Sequence edits to a minibinder against a DnaB-like helicase domain

The target is a DnaB-like helicase N-terminal domain-containing protein from Bacillaceae, possibly represented here by a single domain.

Target sequence: MTSKLFNQEAEQAVLGAILVEGSLIHECTLLPMHFSPGSHQLIFQAMRGVGGSRQEVDIVSVTTKLGDLLGQVGGLNYLCDLADAVLTTANFTFYEQYILEAFRLRETRKIASNLAENPERFAVHYQDLTRIQEFMQKETRKSKDILVKIYEDMGRETDGLS

Starting binder sequence: PPLSPRERMYVRLREKAEESLAEVKEQARRRARERGESGRPYGEADRDLQIKIRELQELIEILAARFAADQAA

Modelled complex:
């Protein structure tokens, strides 16, 4: 399966969801570096700035926070487009995971490129790859914990039917 | 016909933008009166308020145009 190094659809879905339901900024586990370089990082950074100031996050407040950067991110029309594309916020966590997956692939590619150019620095690159692996293991445990809860809930429903 | 979810969003955002615009305009008027009374010069804070006014006016225009386009479709 070919994975995406950049997942613009997932990034737009997350940003749009936050514009429609501003409280999601406080539930979001992403950092600006997880987004594609450019407009999406700037928009998300503005959202964090607004949320950190305890202001409601919406197109109005994000516009004000962006200030001179508004043109660089595509202006008010792009922010409206992001919000317009949102059908539901129920899949927010799913899109967060897609963004993180693309980020991990970009970091892995960067480390591989550095190793190819500087093989004498193997120990450094090995540590970087190990850190990525450790991050992936933590996410796998979270997913496993969720699956266990689902199976336990299914077992209780079956017991009730029996 | 009832408004679509997108049309309702445009209405809500326009209401927020109109409220913000009214507040920023009042702030600008208050600062202008204070400058006249104190002799304080026009400065960066006054420029920032005018920028906010222009941005809010543009946002209101965009939201009105998007609402109208949805109604015509």

All structures and binding effects below are model predictions, not experimental findings.

Round 1. Predicted binding for the K52->E, R54->A variant is much stronger than for the starting binder. On binder helix 2, K52 only grazes target T64, whereas E52 packs against it. Position 54 has no stable target contact with either residue. The edits arrive together, so neither can be credited alone, and the pair becomes the working design.

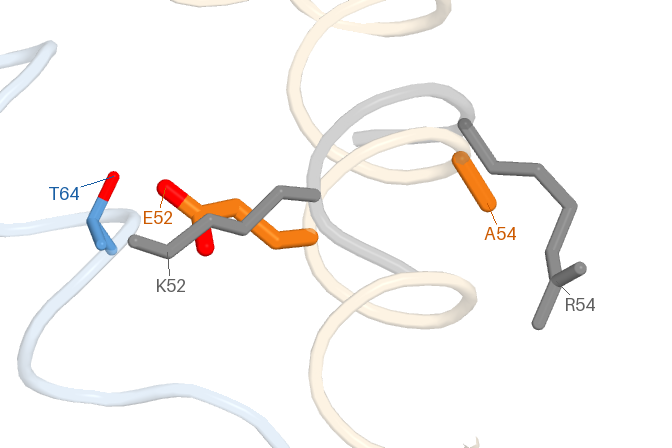
K52->E and R54->A near target T64, with old side chains in gray, new ones in orange and target residues in blue. Throughout, dashed lines are the polar contacts of just the one model drawn; the text counts only contacts that most of the models share.

Round 2. Swapped into the working design, E52->K is predicted to impair binding severely. Both side chains pack against target T64, so the contacts do not explain the drop. Glutamate is favored in this particular sequence, and E52 stays.

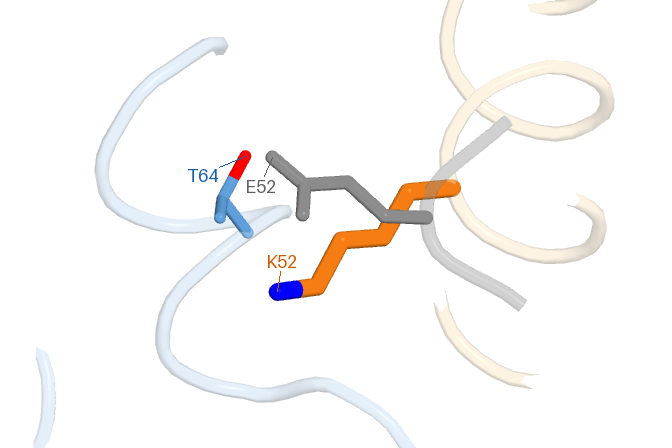
E52->K beside target T64.

Round 3. Following K16->Y and A17->W, the complex shows far weaker predicted binding. On binder helix 1, K16 forms salt bridges with target loop residues E56 and D58 and packs against D58 and V60, while A17 just reaches V60. The variant cannot be placed reliably on the target. Lost charge pairing or crowding by the aromatic rings could be responsible, and both edits are dropped.

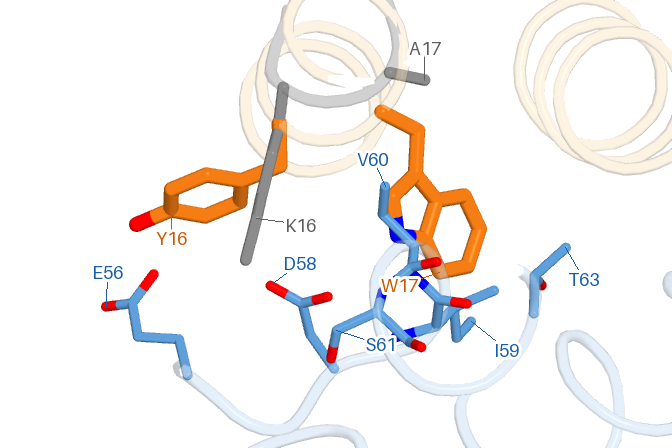
K16->Y and A17->W laid onto the earlier pose, with target E56, D58, I59, V60, S61 and T63.

Round 4. Modelled binding for the R66->Q variant is far below that of the working design. R66, on binder helix 2, hydrogen-bonds to target N77, including its backbone, packs against C80, and forms salt bridges with D81 and D84. Glutamine can hydrogen-bond but is shorter and uncharged, which may be why no dependable binding mode emerges. R66 is retained.

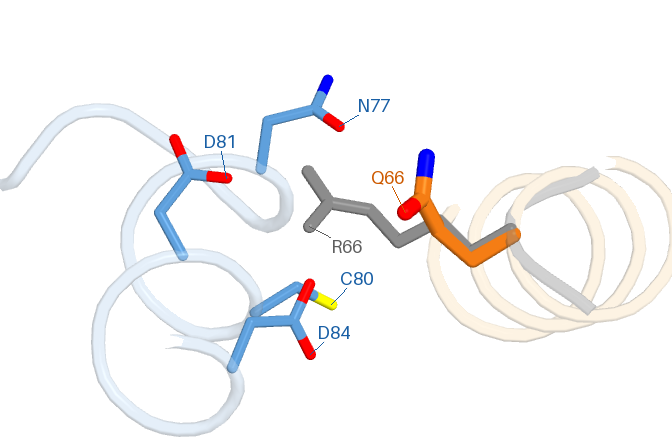
R66->Q laid onto the earlier pose, with target N77, C80, D81 and D84.

Round 5. Introducing R6->P and E58->D sharply reduces predicted binding. The binder shifts: where R6 rested on target D84, P6 meets V20, A83 and D84, and the shorter binder D58 loses the glutamate's contact with target L76. Binder P5 and M9 gain target V20, and M9 also gains I59. However, binder L13 leaves target I59, and K16 stops packing against target D58 and V60. The new contacts apparently do not make up for the old, and neither edit is kept.

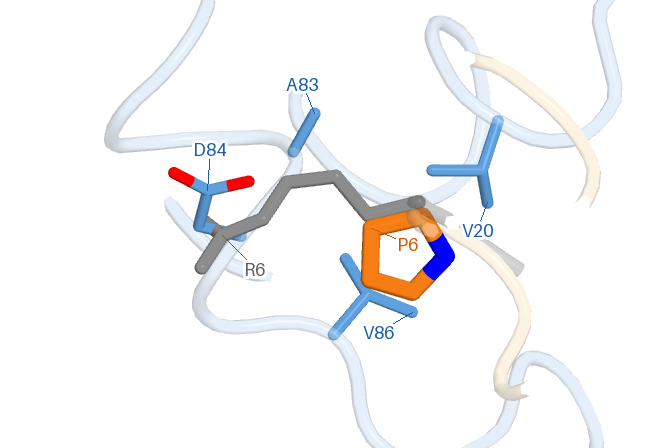
R6->P with target V20, A83, D84 and V86, the old binder laid onto the new pose.

Round 6. With E52->I and L59->F, the complex is expected to bind much more weakly. Binder E52 lies against target T64, and binder L59 sits in a hydrophobic patch formed by target I59, V60 and L76. The variant has no well-defined placement. Phenylalanine may be too bulky for the patch, although the edit at 52 could also contribute. The working design is unchanged.

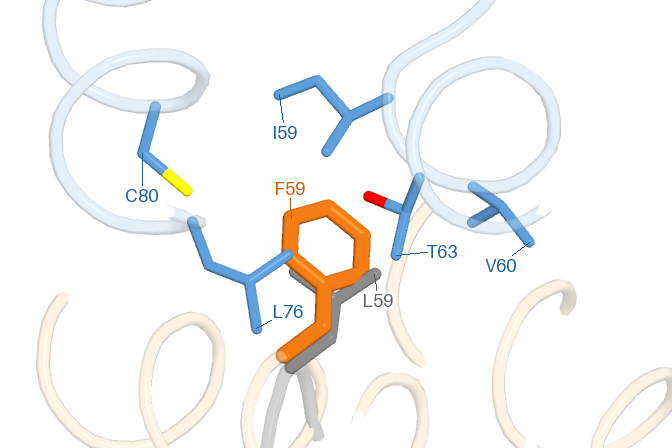
L59->F laid onto the earlier pose, with target I59, V60, T63, L76 and C80.

Round 7. Binding for the R6->N, Y10->N variant is computed to be far weaker than for the working design. Both original helix 1 residues pack against target D84, and Y10 also hydrogen-bonds to it. The model finds no convincing arrangement for the variant, perhaps because asparagine is too short to reach that aspartate. Both edits are discarded.

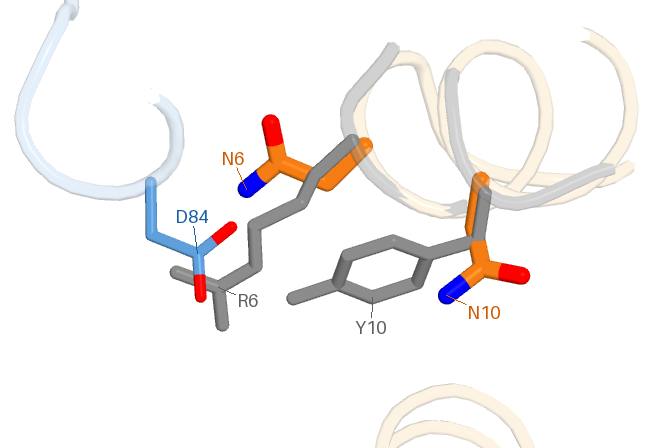
R6->N and Y10->N laid onto the earlier pose, with target D84.

Round 8. Applied to the working design, E55->D and R66->E greatly impair predicted binding. On binder helix 2, E55 lies against target G67 and L70, and aspartate has less reach. E66 puts a negative charge where arginine paired with target D81 and D84. The variant's position is unresolved; repulsion is a plausible cause but is not isolated, and the pair is set aside.

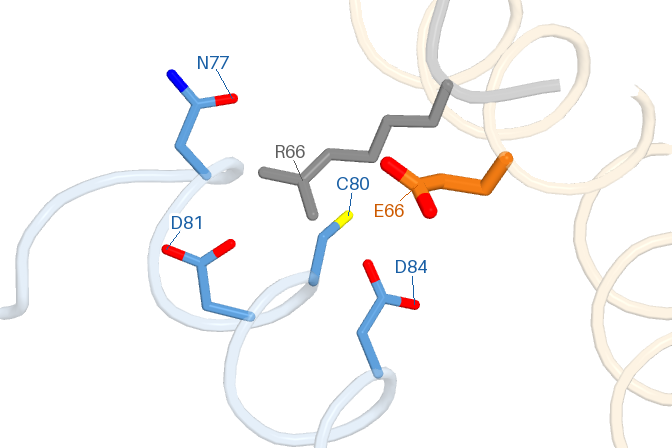
R66->E with target N77, C80, D81 and D84.

Round 9. Following E52->D and R66->A, modelled binding falls steeply. The first edit shortens the side chain resting on target T64, and the second removes the group that engages target N77, D81 and D84. No reliable complex results. This is consistent with a need for arginine at 66, though D52 may share the cost, and neither edit is adopted.

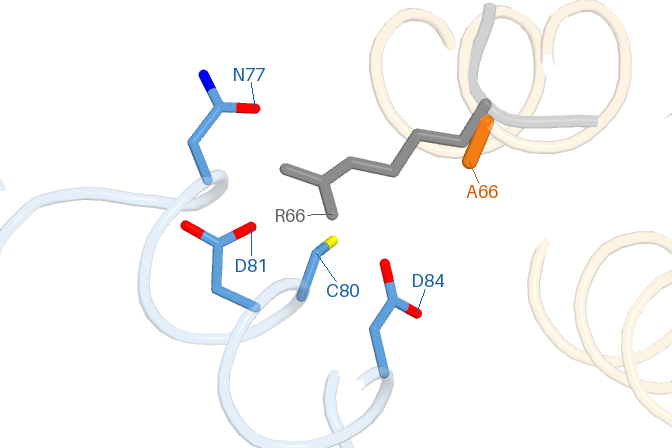
R66->A laid onto the earlier pose, with target N77, C80, D81 and D84.

Round 10. Predicted binding for the V24->F variant is much lower than for the working design. V24, on binder helix 1, has no persistent target contact, while F24 reaches target T64. The added contact does not explain the loss, though the large ring might disturb packing between the binder's helices. V24 stays.

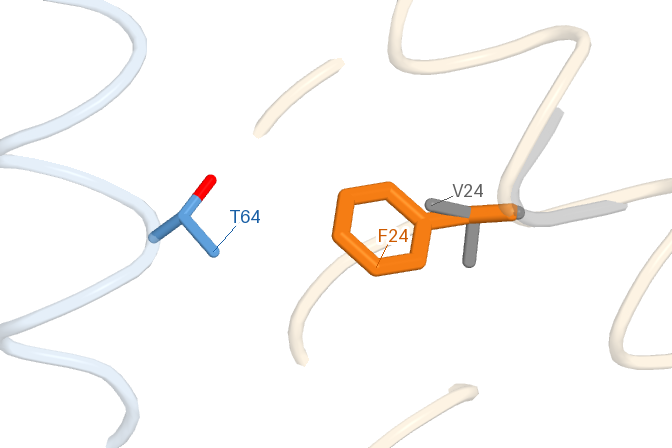
V24->F beside target T64.

Round 11. Swapped into the working design, E18->K boosts predicted binding. Neither residue at this helix 1 position holds a contact with the target, but binder I51 now packs against target loop residue D68. A more positive binder may suit the acidic site at long range, although the contacts give no direct explanation. K18 joins the working design.

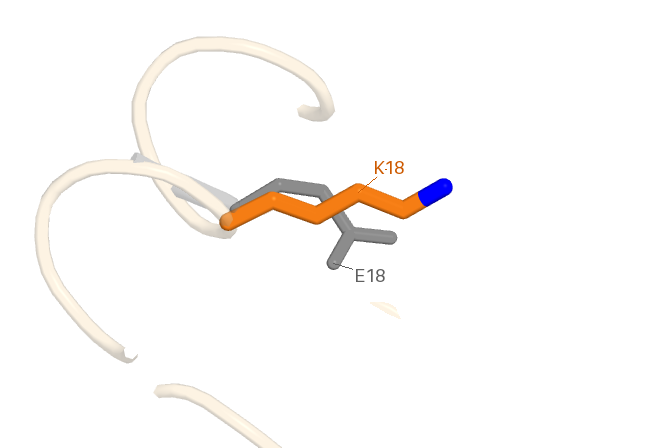
E18->K, with no target residue close enough to be drawn.

Round 12. After E55->D and L59->N, the complex shows heavily impaired binding in the model. Binder D55 loses target G67 and L70. Binder N59 hydrogen-bonds to target T63 and keeps L76, but gives up I59 and V60. Elsewhere, binder R6 gains a salt bridge with target D84 and binder L63 meets L76, while binder I51, L56 and E58 lose target D68, T64 and L76, respectively. The polar gains seem a poor exchange for helix 2 packing, and both edits are dropped.

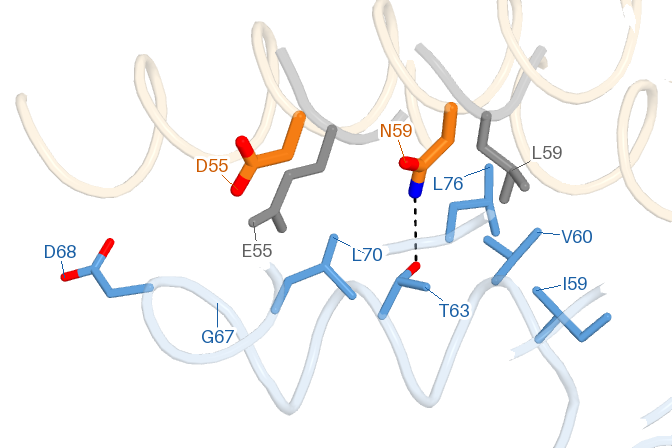
L59->N and E55->D with target I59, V60, T63, G67, D68, L70 and L76.

Round 13. Expected binding for the K16->L, D70->A variant is far below that of the working design. Leucine cannot replace the lysine's salt bridges with target E56 and D58, and binder D70, on helix 2, has no regular target contact to lose. The variant finds no trustworthy placement. Position 16 is the likelier cause, but the edits are not separated, and neither is kept.

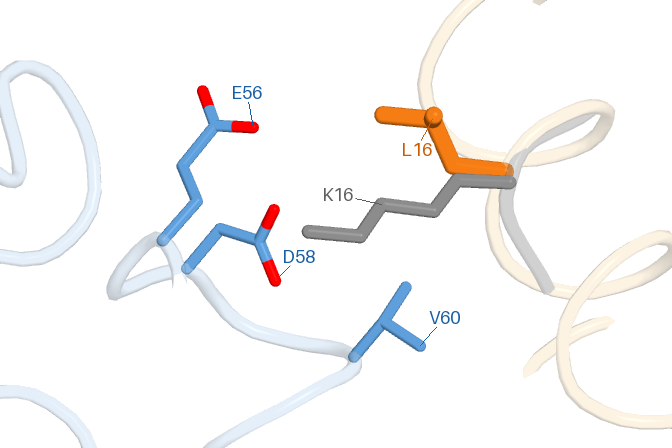
K16->L laid onto the earlier pose, with target E56, D58 and V60.

Round 14. Placed in the working design, R66->H is predicted to weaken binding drastically, and the binder's position becomes uncertain. Histidine is shorter than arginine and mostly neutral at physiological pH. Like glutamine, it probably cannot span target N77, C80, D81 and D84 while balancing the aspartates' charge. R66 remains.

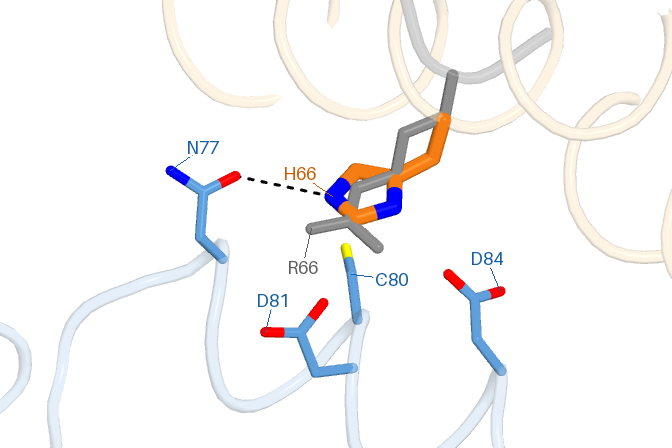
R66->H with target N77, C80, D81 and D84.

Round 15. Following M9->R and E52->K, the complex shows improved predicted binding. On binder helix 1, M9 rests on target A83, whereas R9 packs against V20 and forms a salt bridge with D84. E52 now only brushes target T64, and K52 packs against it. Since E52->K alone was costly in round 2, the new salt bridge is a plausible source of the gain, but the background now includes K18 and no variant isolates R9. Both edits enter the working design.

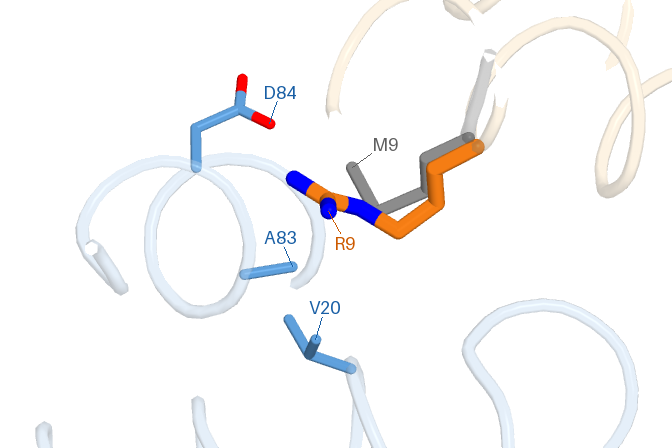
M9->R with target V20, A83 and D84.

Round 16. Modelled binding for the K16->P variant is lower than for the working design. P16 makes only marginal contact with target V60, and the lysine's salt bridges with target E56 and D58 disappear, although binder R9 gains target A83. Lost charge pairing fits every replacement at 16, and proline may also strain helix 1. K16 is retained.

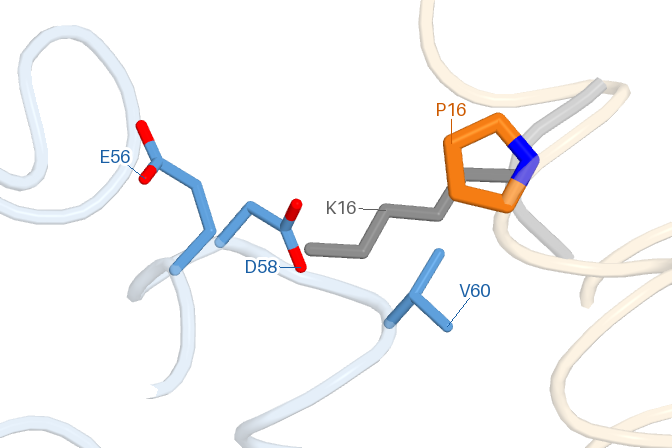
K16->P with target E56, D58 and V60.

Round 17. Introduced together, E55->M and E58->Q impair predicted binding. Binder M55 keeps target G67 and L70 and adds T63, binder Q58 still lies against target L76, and R66 gains a hydrogen bond to the backbone of target N77. These contacts do not account for the decline, and both glutamates stay.

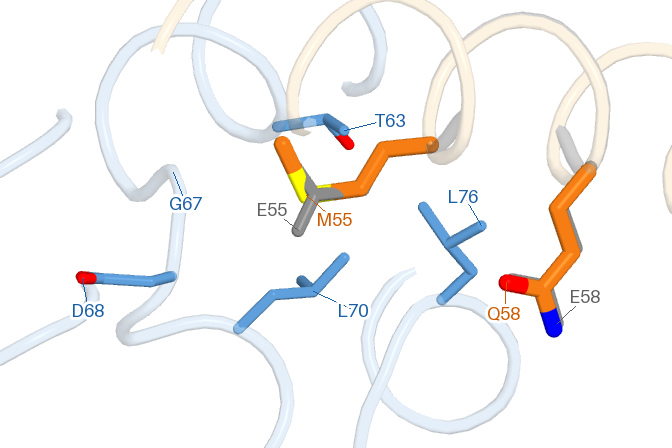
E55->M and E58->Q with target T63, G67, D68, L70 and L76.

The best design overall comes from round 15. It differs from the start by M9->R, E18->K and R54->A, with position 52 back to lysine. Its predicted binding is far stronger than the starting binder's, and its interface is modelled with confidence.

Final binder sequence: PPLSPRERRYVRLREKAKESLAEVKEQARRRARERGESGRPYGEADRDLQIKIAELQELIEILAARFAADQAA

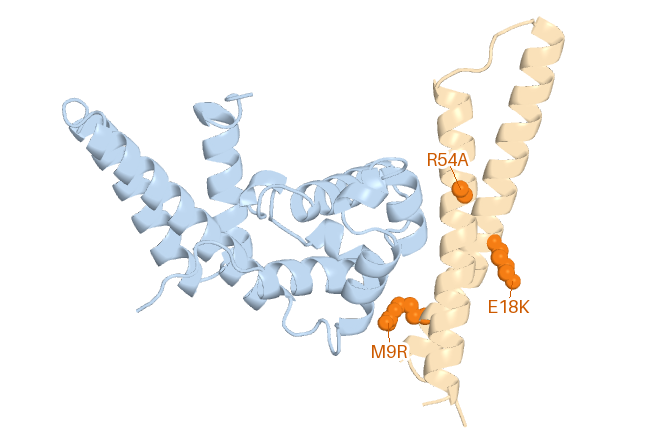
The final complex, with the target in pale blue, the binder in pale orange and side chains that differ from the start as orange spheres.

The predictions favor a binder with long, positive side chains facing the target's acidic patches. Arginine at binder position 66 has the clearest support, engaging target N77, C80, D81 and D84. Lysine at 16 pairs with target E56 and D58, while binder R6, R9 and Y10 gather around target D84.

Between these patches, the predictions favor moderately sized aliphatic residues: binder L59 against target I59, V60 and L76, with binder L13 on target I59 and binder I62 on L76. Binder E55 and E58 lie against target L70 and L76, respectively, and no variant that replaces them fares as well. Position 52, beside target T64, can carry glutamate or lysine depending on the surrounding sequence, and lysine is preferred to glutamate at 18 despite making no direct contact.

The predictions disfavor removing the positive charge at 16 or 66 and placing phenylalanine at 24. With less certainty, because the edits came in pairs, they also disfavor an aromatic or polar residue at 59 and shorter side chains at 6, 10, 55 and 58.